A phenylalanine on a strand of the target, a copper-binding protein from Methylococcales, sits just beyond a short aspartate–proline loop. Around its ring lie aliphatic side chains and lysines, and this is the surface that our binder, a 119-residue nanobody, faces.

Target sequence: MYKMMTVAFMALLAMGTAQATEHHSGHGGGAMGGGGGGGACMKPKLAKFFPENMATAAPESEISFVVININHPDQIEVTIKGIEVEAQAEFKDPFYLVKAKLPASLRNTVARINVKVNAKSPHCENTAGWLVKISE

Starting nanobody: EVQLVESGGGLVQAGGSLRLSCAASGFTVGDYFQGWYRQAPGKQRVVVASINDTGPLGYANSVKGRFTISRDNAKNTVYLQMNSLKPEDTAVYYCARDAFEGGRFSRSWGQGTQVTVSS

Predicted structure:
């Protein structure tokens, strides 16, 4: 799913006469130059997951990732093996660096970290997940 | 050693175009995030455009529709095409690399290139 502000435009109406395509014509419906109804937002992107998938992590250690194309850090929800955790987000223009701590209750287990980025428009939401192996 | 060298700045009349280049060494541009930033006299350095390993990430509202960030992996170079330039685009333009290693963030800067837009 997506979200975002963006791409409202005032652009001079450059018609595509075989030039590069700078189409910010996201009329609410998003159908124009692009067509999709979600042209008014850019889908959030999640990247740079740490530790890497299936890596071993110590109990209570830190996990991190970056989120791009969001308006507020409170759009981010993190759950670890079904447990909702608090995430700390630092703005590193233009992205957020997000960190969270593995719950103390998780030891000697494999835990799935799930990240959800909420948005008012469902196609502007996104999710990601990865696994860590939590040691003793 | 990570190095970023900007070029392509200069003096241009309002409405004109410039293409900035950021030649990188010591790393592969396709493996990291890069951005163009600008700093006008007496102002803070602010992001203009950003690009990652899969393509452009976004643009400052003040430059959308006029500026385009791009990358040439074969030349290990990031570009900023600036069209329809306005006097308020006058600034020193900096290229930066963002690295995320071991869960830690760092940003490396080039030396900057001056862009001056006359009315």
């Amino acid at each position: 799913m997506y979200k975002m502000m963006t791409v409202a435009f005032m652009a001079l109406l450059a018609m595509g006469t075989a030039q590069a395509t700078e189409h910010h014509s996201g009329h609410g419906g998003g159908a124009m130059g692009g067509g999709g109804g979600g042209g008014a937002c850019m889908k959030p992107k999640l990247a740079k997951f740490f530790p890497e998938n299936m890596a071993t992590a110590a109990p209570e250690s830190e996990i991190s990732f970056v989120v791009i194309n969001i308006n507020h850090p409170d759009q981010i929800e993190v759950t670890i093996k079904g447990i909702e955790v608090e995430a700390q987000a630092e703005f590193k223009d233009p992205f957020y660096l997000v960190k969270a701590k593995l719950p103390a209750s998780l030891r000697n287990t494999v835990a799935r970290i799930n990240v959800k980025v909420n948005a008012k428009s469902p196609h502007c939401e996104n999710t990601a997940g990865w696994l860590v192996k939590i040691s003793e | 050693e990570v190095q970023l060298v900007e070029s392509g700045g200069g003096l241009v009349q309002a409405g004109g175009s410039l293409r900035l280049s950021c030649a990188a060494s010591g790393f592969t541009v396709g493996d990291y995030f890069q951005g163009w930033y600008r700093q006008a006299p007496g102002k803070q350095r602010v992001v203009v455009a950003s690009i990652n390993d899969t393509g452009p990430l976004g643009y400052a509202n003040s430059v959308k529709g006029r500026f385009t960030i791009s990358r040439d992996n074969a030349k290990n170079t990031v570009y900023l095409q600036m069209n329809s330039l306005k006097p308020e685009d006058t600034a020193v333009y900096y290229c930066a690399r963002d690295a995320f290693e071991g869960g830690r963030f760092s940003r490396s800067w080039g030396q900057g290139t001056q862009v001056t837009v006359s009315s």

That phenylalanine is the target's F95. At the start, the binder's F100 and F105, both in CDR3, lie against it, while binder Y37 and R107 hydrogen-bond to the backbone of target D93. Numbering runs sequentially along each chain and follows no antibody scheme.

Each step compares a variant with the parent sequence, meaning the best design so far. However plausible they look, all the structures and binding effects here are computed, not measured.

## Step 1: D98W+F100Y

Problem: In the binder's CDR3, D98 only grazes target F95, while F100 rests on target K48, V66 and F95. Which word fits the predicted binding of D98W+F100Y: stronger or weaker?

Solution: Weaker, by a wide margin, and no reliable bound arrangement emerges. Both replacements add bulk near target F95, so crowding is plausible, but we cannot assign the blame to either one.

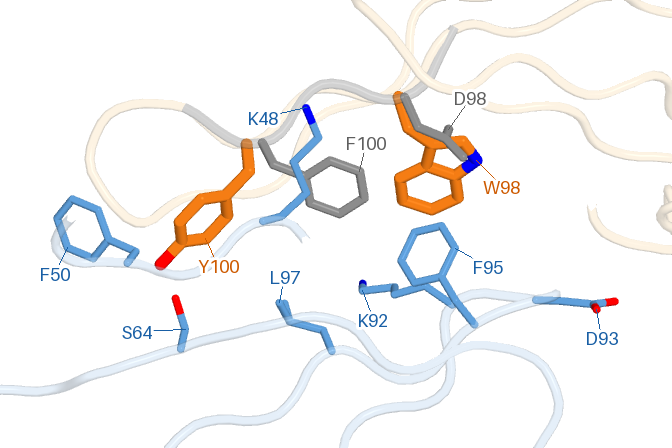
D98W+F100Y near target K48, F95 and L97, with old side chains in gray, new ones in orange and target residues in blue. Each close-up shows one of several predicted models, with close polar atoms joined by dashes; the description keeps to bonds found in a majority of the models.

## Step 2: R107E

Problem: The binder's R107, in CDR3, hydrogen-bonds to the backbone of target D93. What is R107E likely to do to binding?

Solution: It is predicted to diminish it greatly, and the binder can no longer be placed with confidence. Glutamate cannot donate arginine's hydrogen bond, and its negative charge probably sits badly beside the target's aspartate.

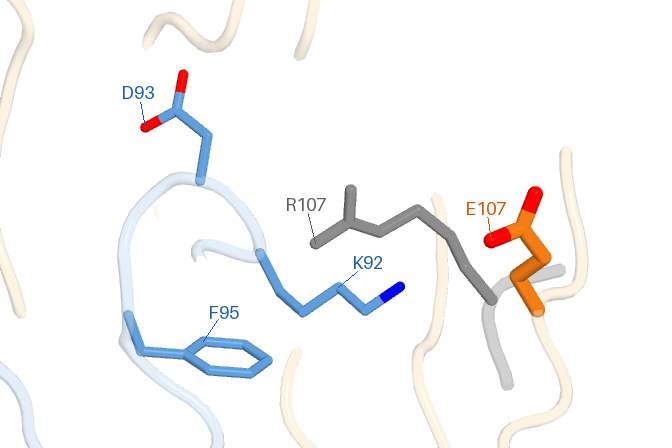
R107E beside target K92, D93 and F95.

## Step 3: F105W

Problem: The binder's F105, in CDR3, lies against target K92 and F95. How does the F105W variant stack up against the parent sequence on binding?

Solution: Far behind it in the prediction, with no dependable complex to inspect. Tryptophan is still aromatic, but its fused rings may be too broad for this space. The starting design remains the parent sequence.

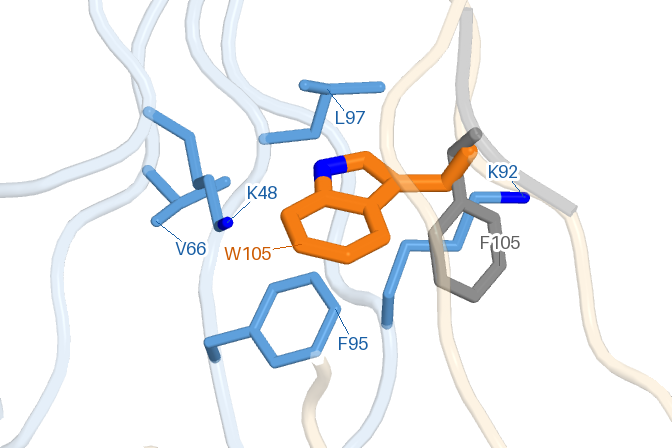
F105W among target K92, F95 and L97.

## Step 4: G103T

Problem: The binder's G103, in CDR3, makes only glancing contact with target F50, S64 and K99. Is the nanobody a worse binder after G103T?

Solution: No, it is predicted to bind better, and G103T is carried forward. Threonine settles against target F50, E62, I63 and S64, hydrogen-bonds to E62, and makes a backbone hydrogen bond with K99. As the pose shifts, binder V47 gains a backbone hydrogen bond to target D93, and binder F105 reaches target L97. A small branched side chain probably fills space that glycine leaves empty.

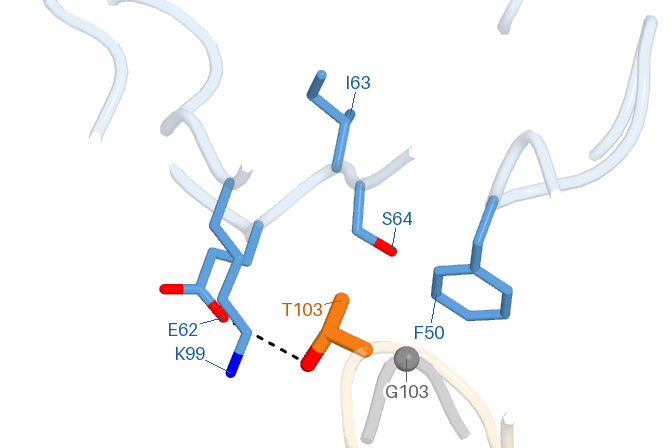
G103T with target F50, E62, I63, S64 and K99.

## Step 5: F100E

Problem: Return to the binder's F100, the CDR3 ring on target K48, V66 and F95. How would you describe the impact of F100E on binding?

Solution: Strongly negative, the prediction says, and it offers no convincing pose. You might expect glutamate to pair with target K48, but a lysine's stem is hydrocarbon, as are the neighbouring valine and phenylalanine. Trading a ring for a charge on that patch is probably costly.

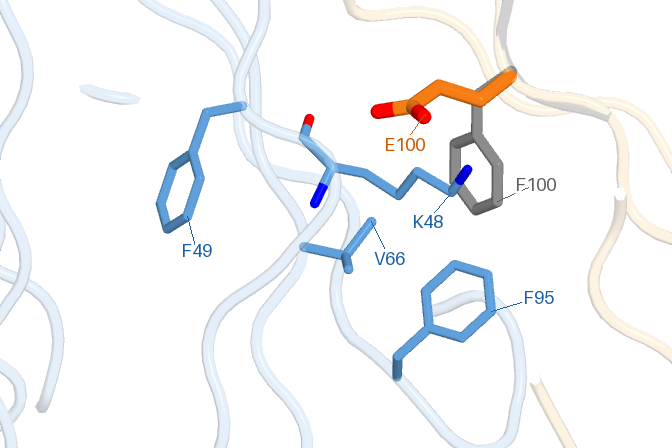
F100E facing target K48, V66 and F95.

## Step 6: F33N+F100I

Problem: The binder's F33, in CDR1, leans on target K48, which binder F100 also contacts along with target V66 and F95. Does F33N+F100I strengthen the binder's hold on the target?

Solution: No, modelled binding gets much weaker and the placement becomes uncertain. Asparagine is small and polar, and isoleucine, though hydrophobic, has no flat face. Losing the rings around target K48 may explain the result, but their separate shares are unknown.

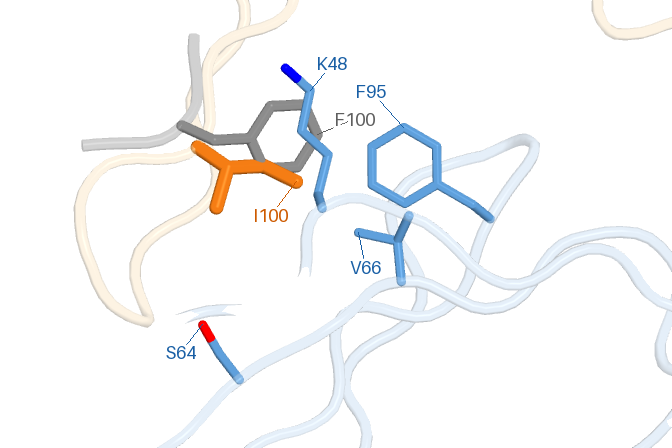
F100I with target K48, S64, V66 and F95.

## Step 7: T103Q+R107I

Problem: In CDR3, binder T103 nestles by target F50 and S64 and hydrogen-bonds with E62 and K99, while binder R107 bonds to the backbone of target D93. Pick the word for the binding of T103Q+R107I: stronger or weaker?

Solution: Much weaker, as computed, with no trustworthy pose. Isoleucine's side chain cannot hydrogen-bond, and glutamine may be too long for threonine's niche. Either replacement or both could be responsible.

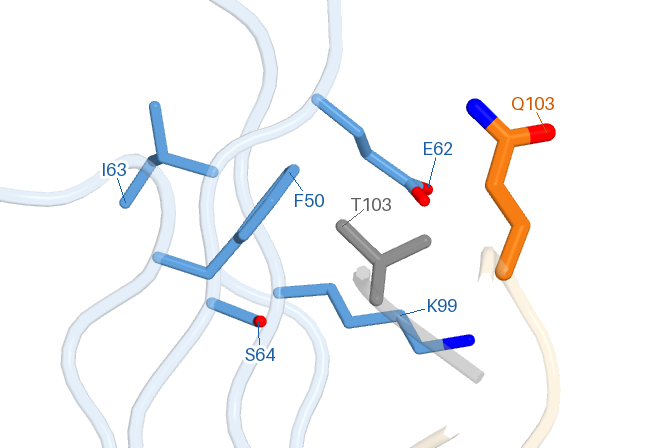
T103Q near target F50, E62, S64 and K99.

## Step 8: P56F+G58Q

Problem: Over in CDR2, binder P56 has no lasting contact with the target, and binder G58 just brushes target M32. What is P56F+G58Q likely to do to binding?

Solution: It is expected to enhance it, and both replacements join G103T in the parent sequence. Binder F56 lies against target H24, K45 and I68, while binder Q58 meets target I68 and P94 and hydrogen-bonds to N69. The pose adjusts, bringing binder F33 onto target F95 and binder D53 into a salt bridge with target K48. Covering the hydrophobic I68 of the target probably helps, though this step cannot divide the credit.

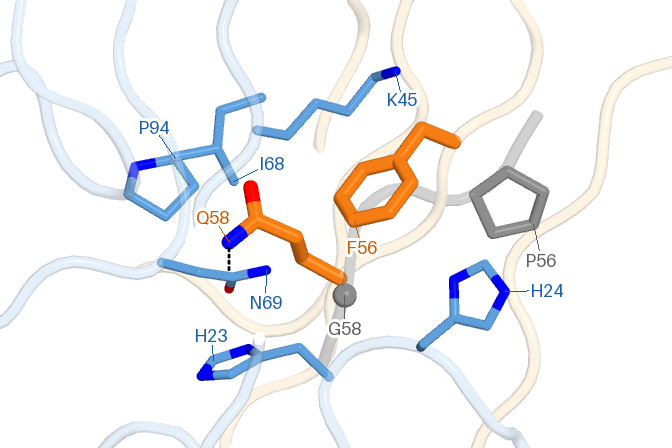
P56F+G58Q with target H24, K45, I68, N69 and P94.

## Step 9: N52T

Problem: The binder's N52, in CDR2, scarcely reaches target K45. How does the N52T variant compare with the parent sequence on binding?

Solution: It is predicted to come out ahead, so N52T is kept. The pose shifts, yet threonine only skims target I68. The contacts do not explain this gain.

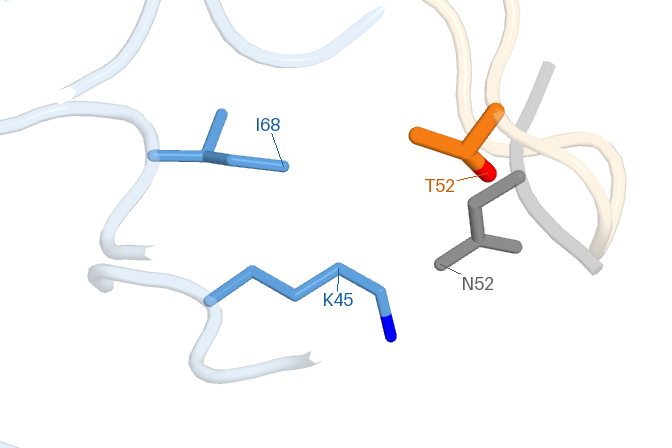
N52T near target K45 and I68.

## Step 10: F33L+T103Q

Problem: Binder F33, in CDR1, now rests on target K48 and F95. Binder T103, in CDR3, contacts target F50, E62 and S64, with hydrogen bonds to E62 and K99. Is F33L+T103Q a worse binder than the parent sequence?

Solution: Yes, it is predicted to bind far worse. In the altered pose, leucine loses target K48 and hardly meets F95. Glutamine retains target F50 and the backbone bond with K99 but gives up E62 and S64. Both sites seem to fit less snugly. T103Q also features in step 7, but neither variant tests it alone.

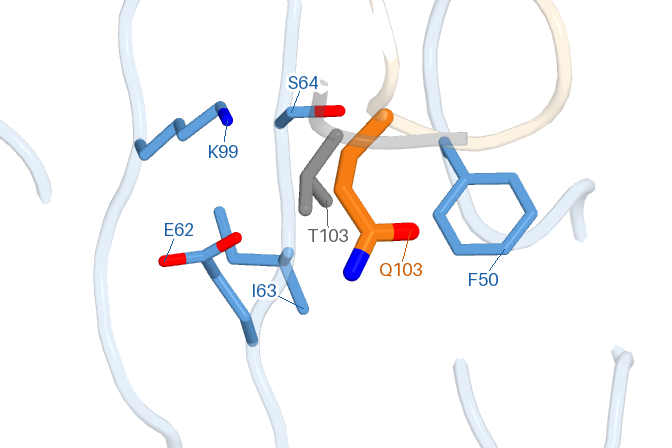
T103Q alongside target F50, E62, I63, S64 and K99.

## Step 11: S50T

Problem: The binder's S50, in CDR2, lightly touches target P94. How would you describe the impact of S50T on binding?

Solution: Negligible, according to the prediction, and the parent sequence stays. The pose moves and threonine sits more fully on target P94, but one extra methyl group presumably buries too little to matter.

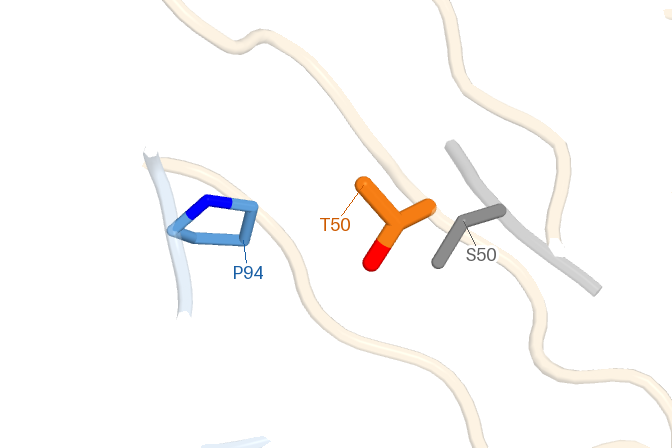
S50T beside target P94.

## Step 12: F56P

Problem: The binder's F56, in CDR2, covers target K45 and I68. Does F56P, which restores the starting residue, strengthen the binder's hold?

Solution: No, predicted binding gets weaker, so F56 stays. Proline makes only faint contact with target K45, and although binder L57 moves onto target I68 as the pose shifts, that apparently fails to compensate. This variant isolates position 56 and suggests that the ring contributes in its own right.

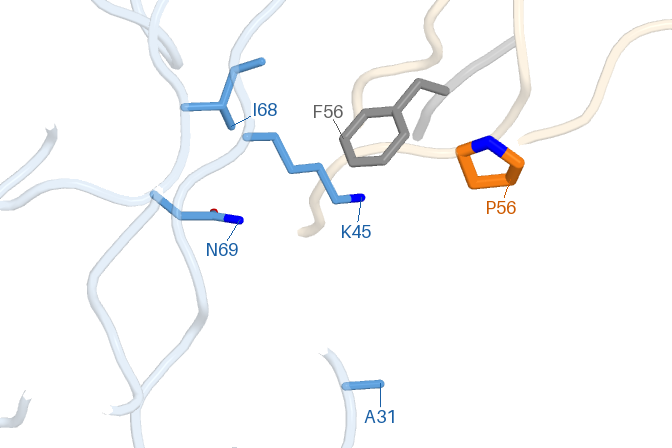
F56P with target K45, I68 and N69.

## Step 13: T103V

Problem: In CDR3, binder T103 fits against target F50, E62 and S64, with a hydrogen bond to E62 and a backbone one with K99. Which word suits the binding of T103V: stronger or weaker?

Solution: Neither; the two are computed to be about equal, and threonine stays. Despite a shift in pose, valine keeps the same packing and the backbone bond, losing only the hydrogen bond to target E62. Valine has nearly threonine's shape, so the benefit in step 4 probably owes more to compact, branched bulk than to the hydroxyl.

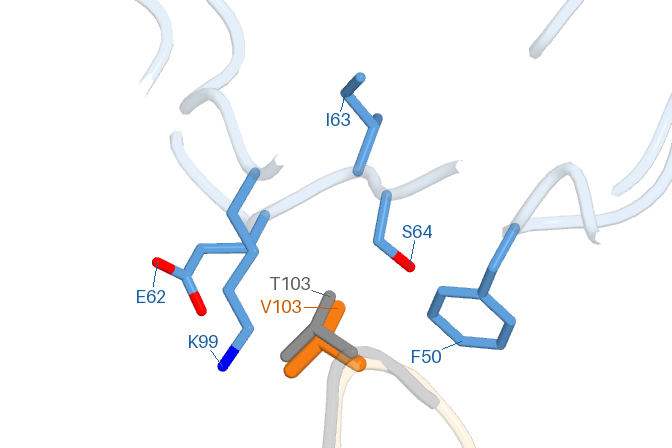
T103V among target F50, E62, S64 and K99.

## Step 14: F100D

Problem: The binder's F100, in CDR3, still sits on target K48, V66 and F95. What is F100D likely to do to binding?

Solution: It is expected to diminish it sharply, leaving no well-defined complex. As with glutamate in step 5, a carboxylate appears to be a poor substitute for a ring on this largely nonpolar patch, even with a lysine nearby.

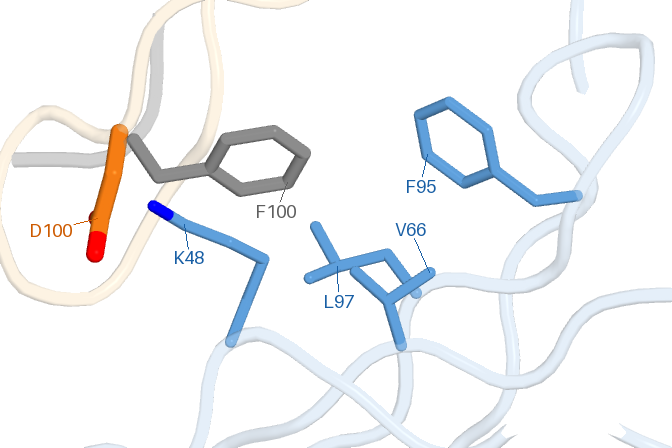
F100D facing target K48, V66, F95 and L97.

## Step 15: Y59L

Problem: The binder's Y59, in CDR2, has only marginal contact with target M32. How does the Y59L variant stack up against the parent sequence?

Solution: Roughly level in predicted binding, and it is not carried forward. Leucine finds no steady partner on the target, but the tyrosine probably has little contact to lose.

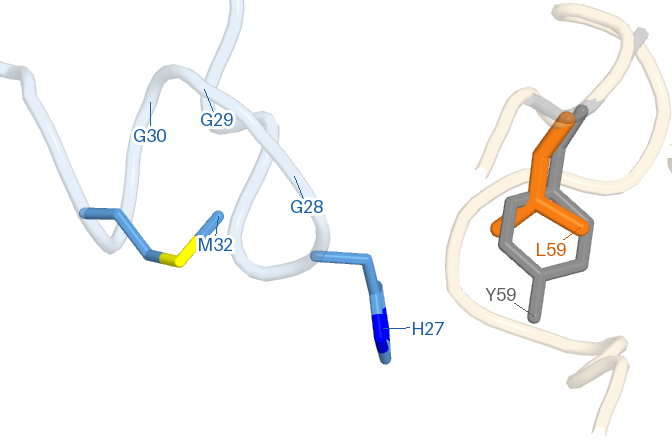
Y59L near target H27, G28, G29, G30 and M32.

## Step 16: F105Y

Problem: In CDR3, binder F105 lies across target K92, F95 and L97. Is the nanobody a worse binder after F105Y?

Solution: No, it is modelled to bind about the same, and phenylalanine stays. The pose shifts, but tyrosine meets the same target residues. Taken with step 3, this suggests room for an added hydroxyl but not for tryptophan's second ring.

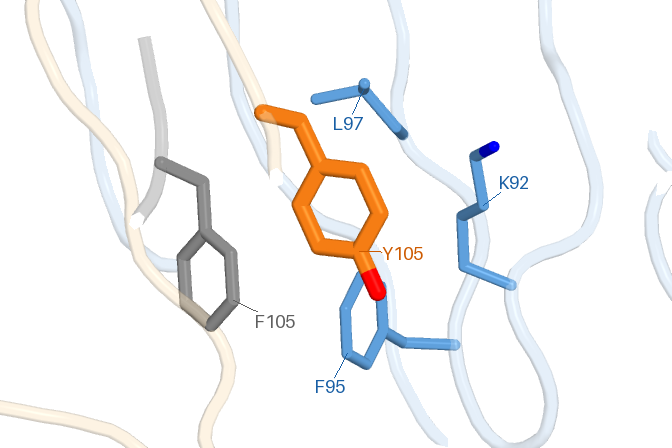
F105Y against target K92, F95 and L97.

## Step 17: Y59Q

Problem: Consider again the binder's Y59, which grazes target M32 from CDR2. How would you describe the impact of Y59Q on binding?

Solution: Negligible, as predicted here, so the parent sequence is unchanged. Glutamine makes no persistent contact with the target. With aromatic, aliphatic and polar residues faring alike, this position probably lies outside the working interface.

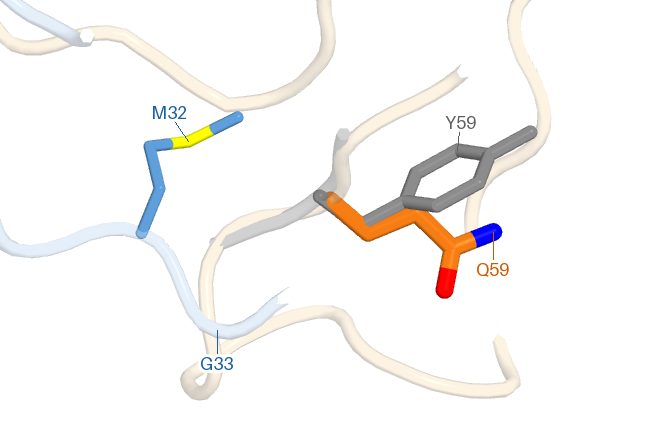
Y59Q near target M32 and G33.

## What this target wants

The best design of the series is N52T+P56F+G58Q+G103T. It is predicted to bind far better than the start, and its interface is modelled with confidence.

Final nanobody: EVQLVESGGGLVQAGGSLRLSCAASGFTVGDYFQGWYRQAPGKQRVVVASITDTGFLQYANSVKGRFTISRDNAKNTVYLQMNSLKPEDTAVYYCARDAFEGTRFSRSWGQGTQVTVSS

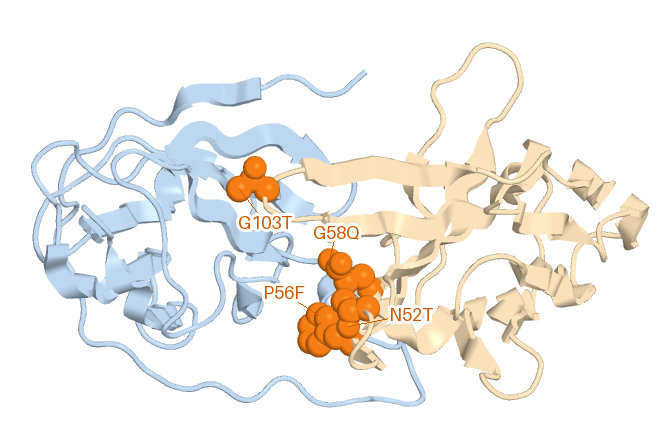
The whole final complex, with the target in pale blue, the binder in pale orange and the side chains that differ from the start as orange spheres.

The predictions favor a cluster of binder aromatic rings around target F95. Phenylalanine at 100 also covers target K48 and V66, and phenylalanine or tyrosine at 105 covers target K92 and L97. Binder F33 belongs to this cluster too, though it is only ever replaced together with another residue.

Around that core, they favor a small branched residue, threonine or valine, at binder position 103, against target F50, E62 and S64. In CDR2 they favor phenylalanine at 56, over target K45 and I68. Binder Q58 ends up on target M32, I68 and P94, with its own share untested, and binder T52 helps for reasons the contacts leave open.

Among polar contacts, they favor keeping binder R107 bonded to the backbone of target D93. Binder Y37 and V47 also hydrogen-bond to that residue, and binder D53 pairs with target K48, but no variant probes these. Binder positions 50 and 59 tolerate the replacements tried.

The predictions argue against acidic residues at binder positions 100 and 107, tryptophan at 105, glycine at 103 and proline at 56. On the less certain evidence of paired replacements, they also discourage added bulk at 98 and 100, glutamine at 103, isoleucine at 100 or 107, and giving up the ring at 33.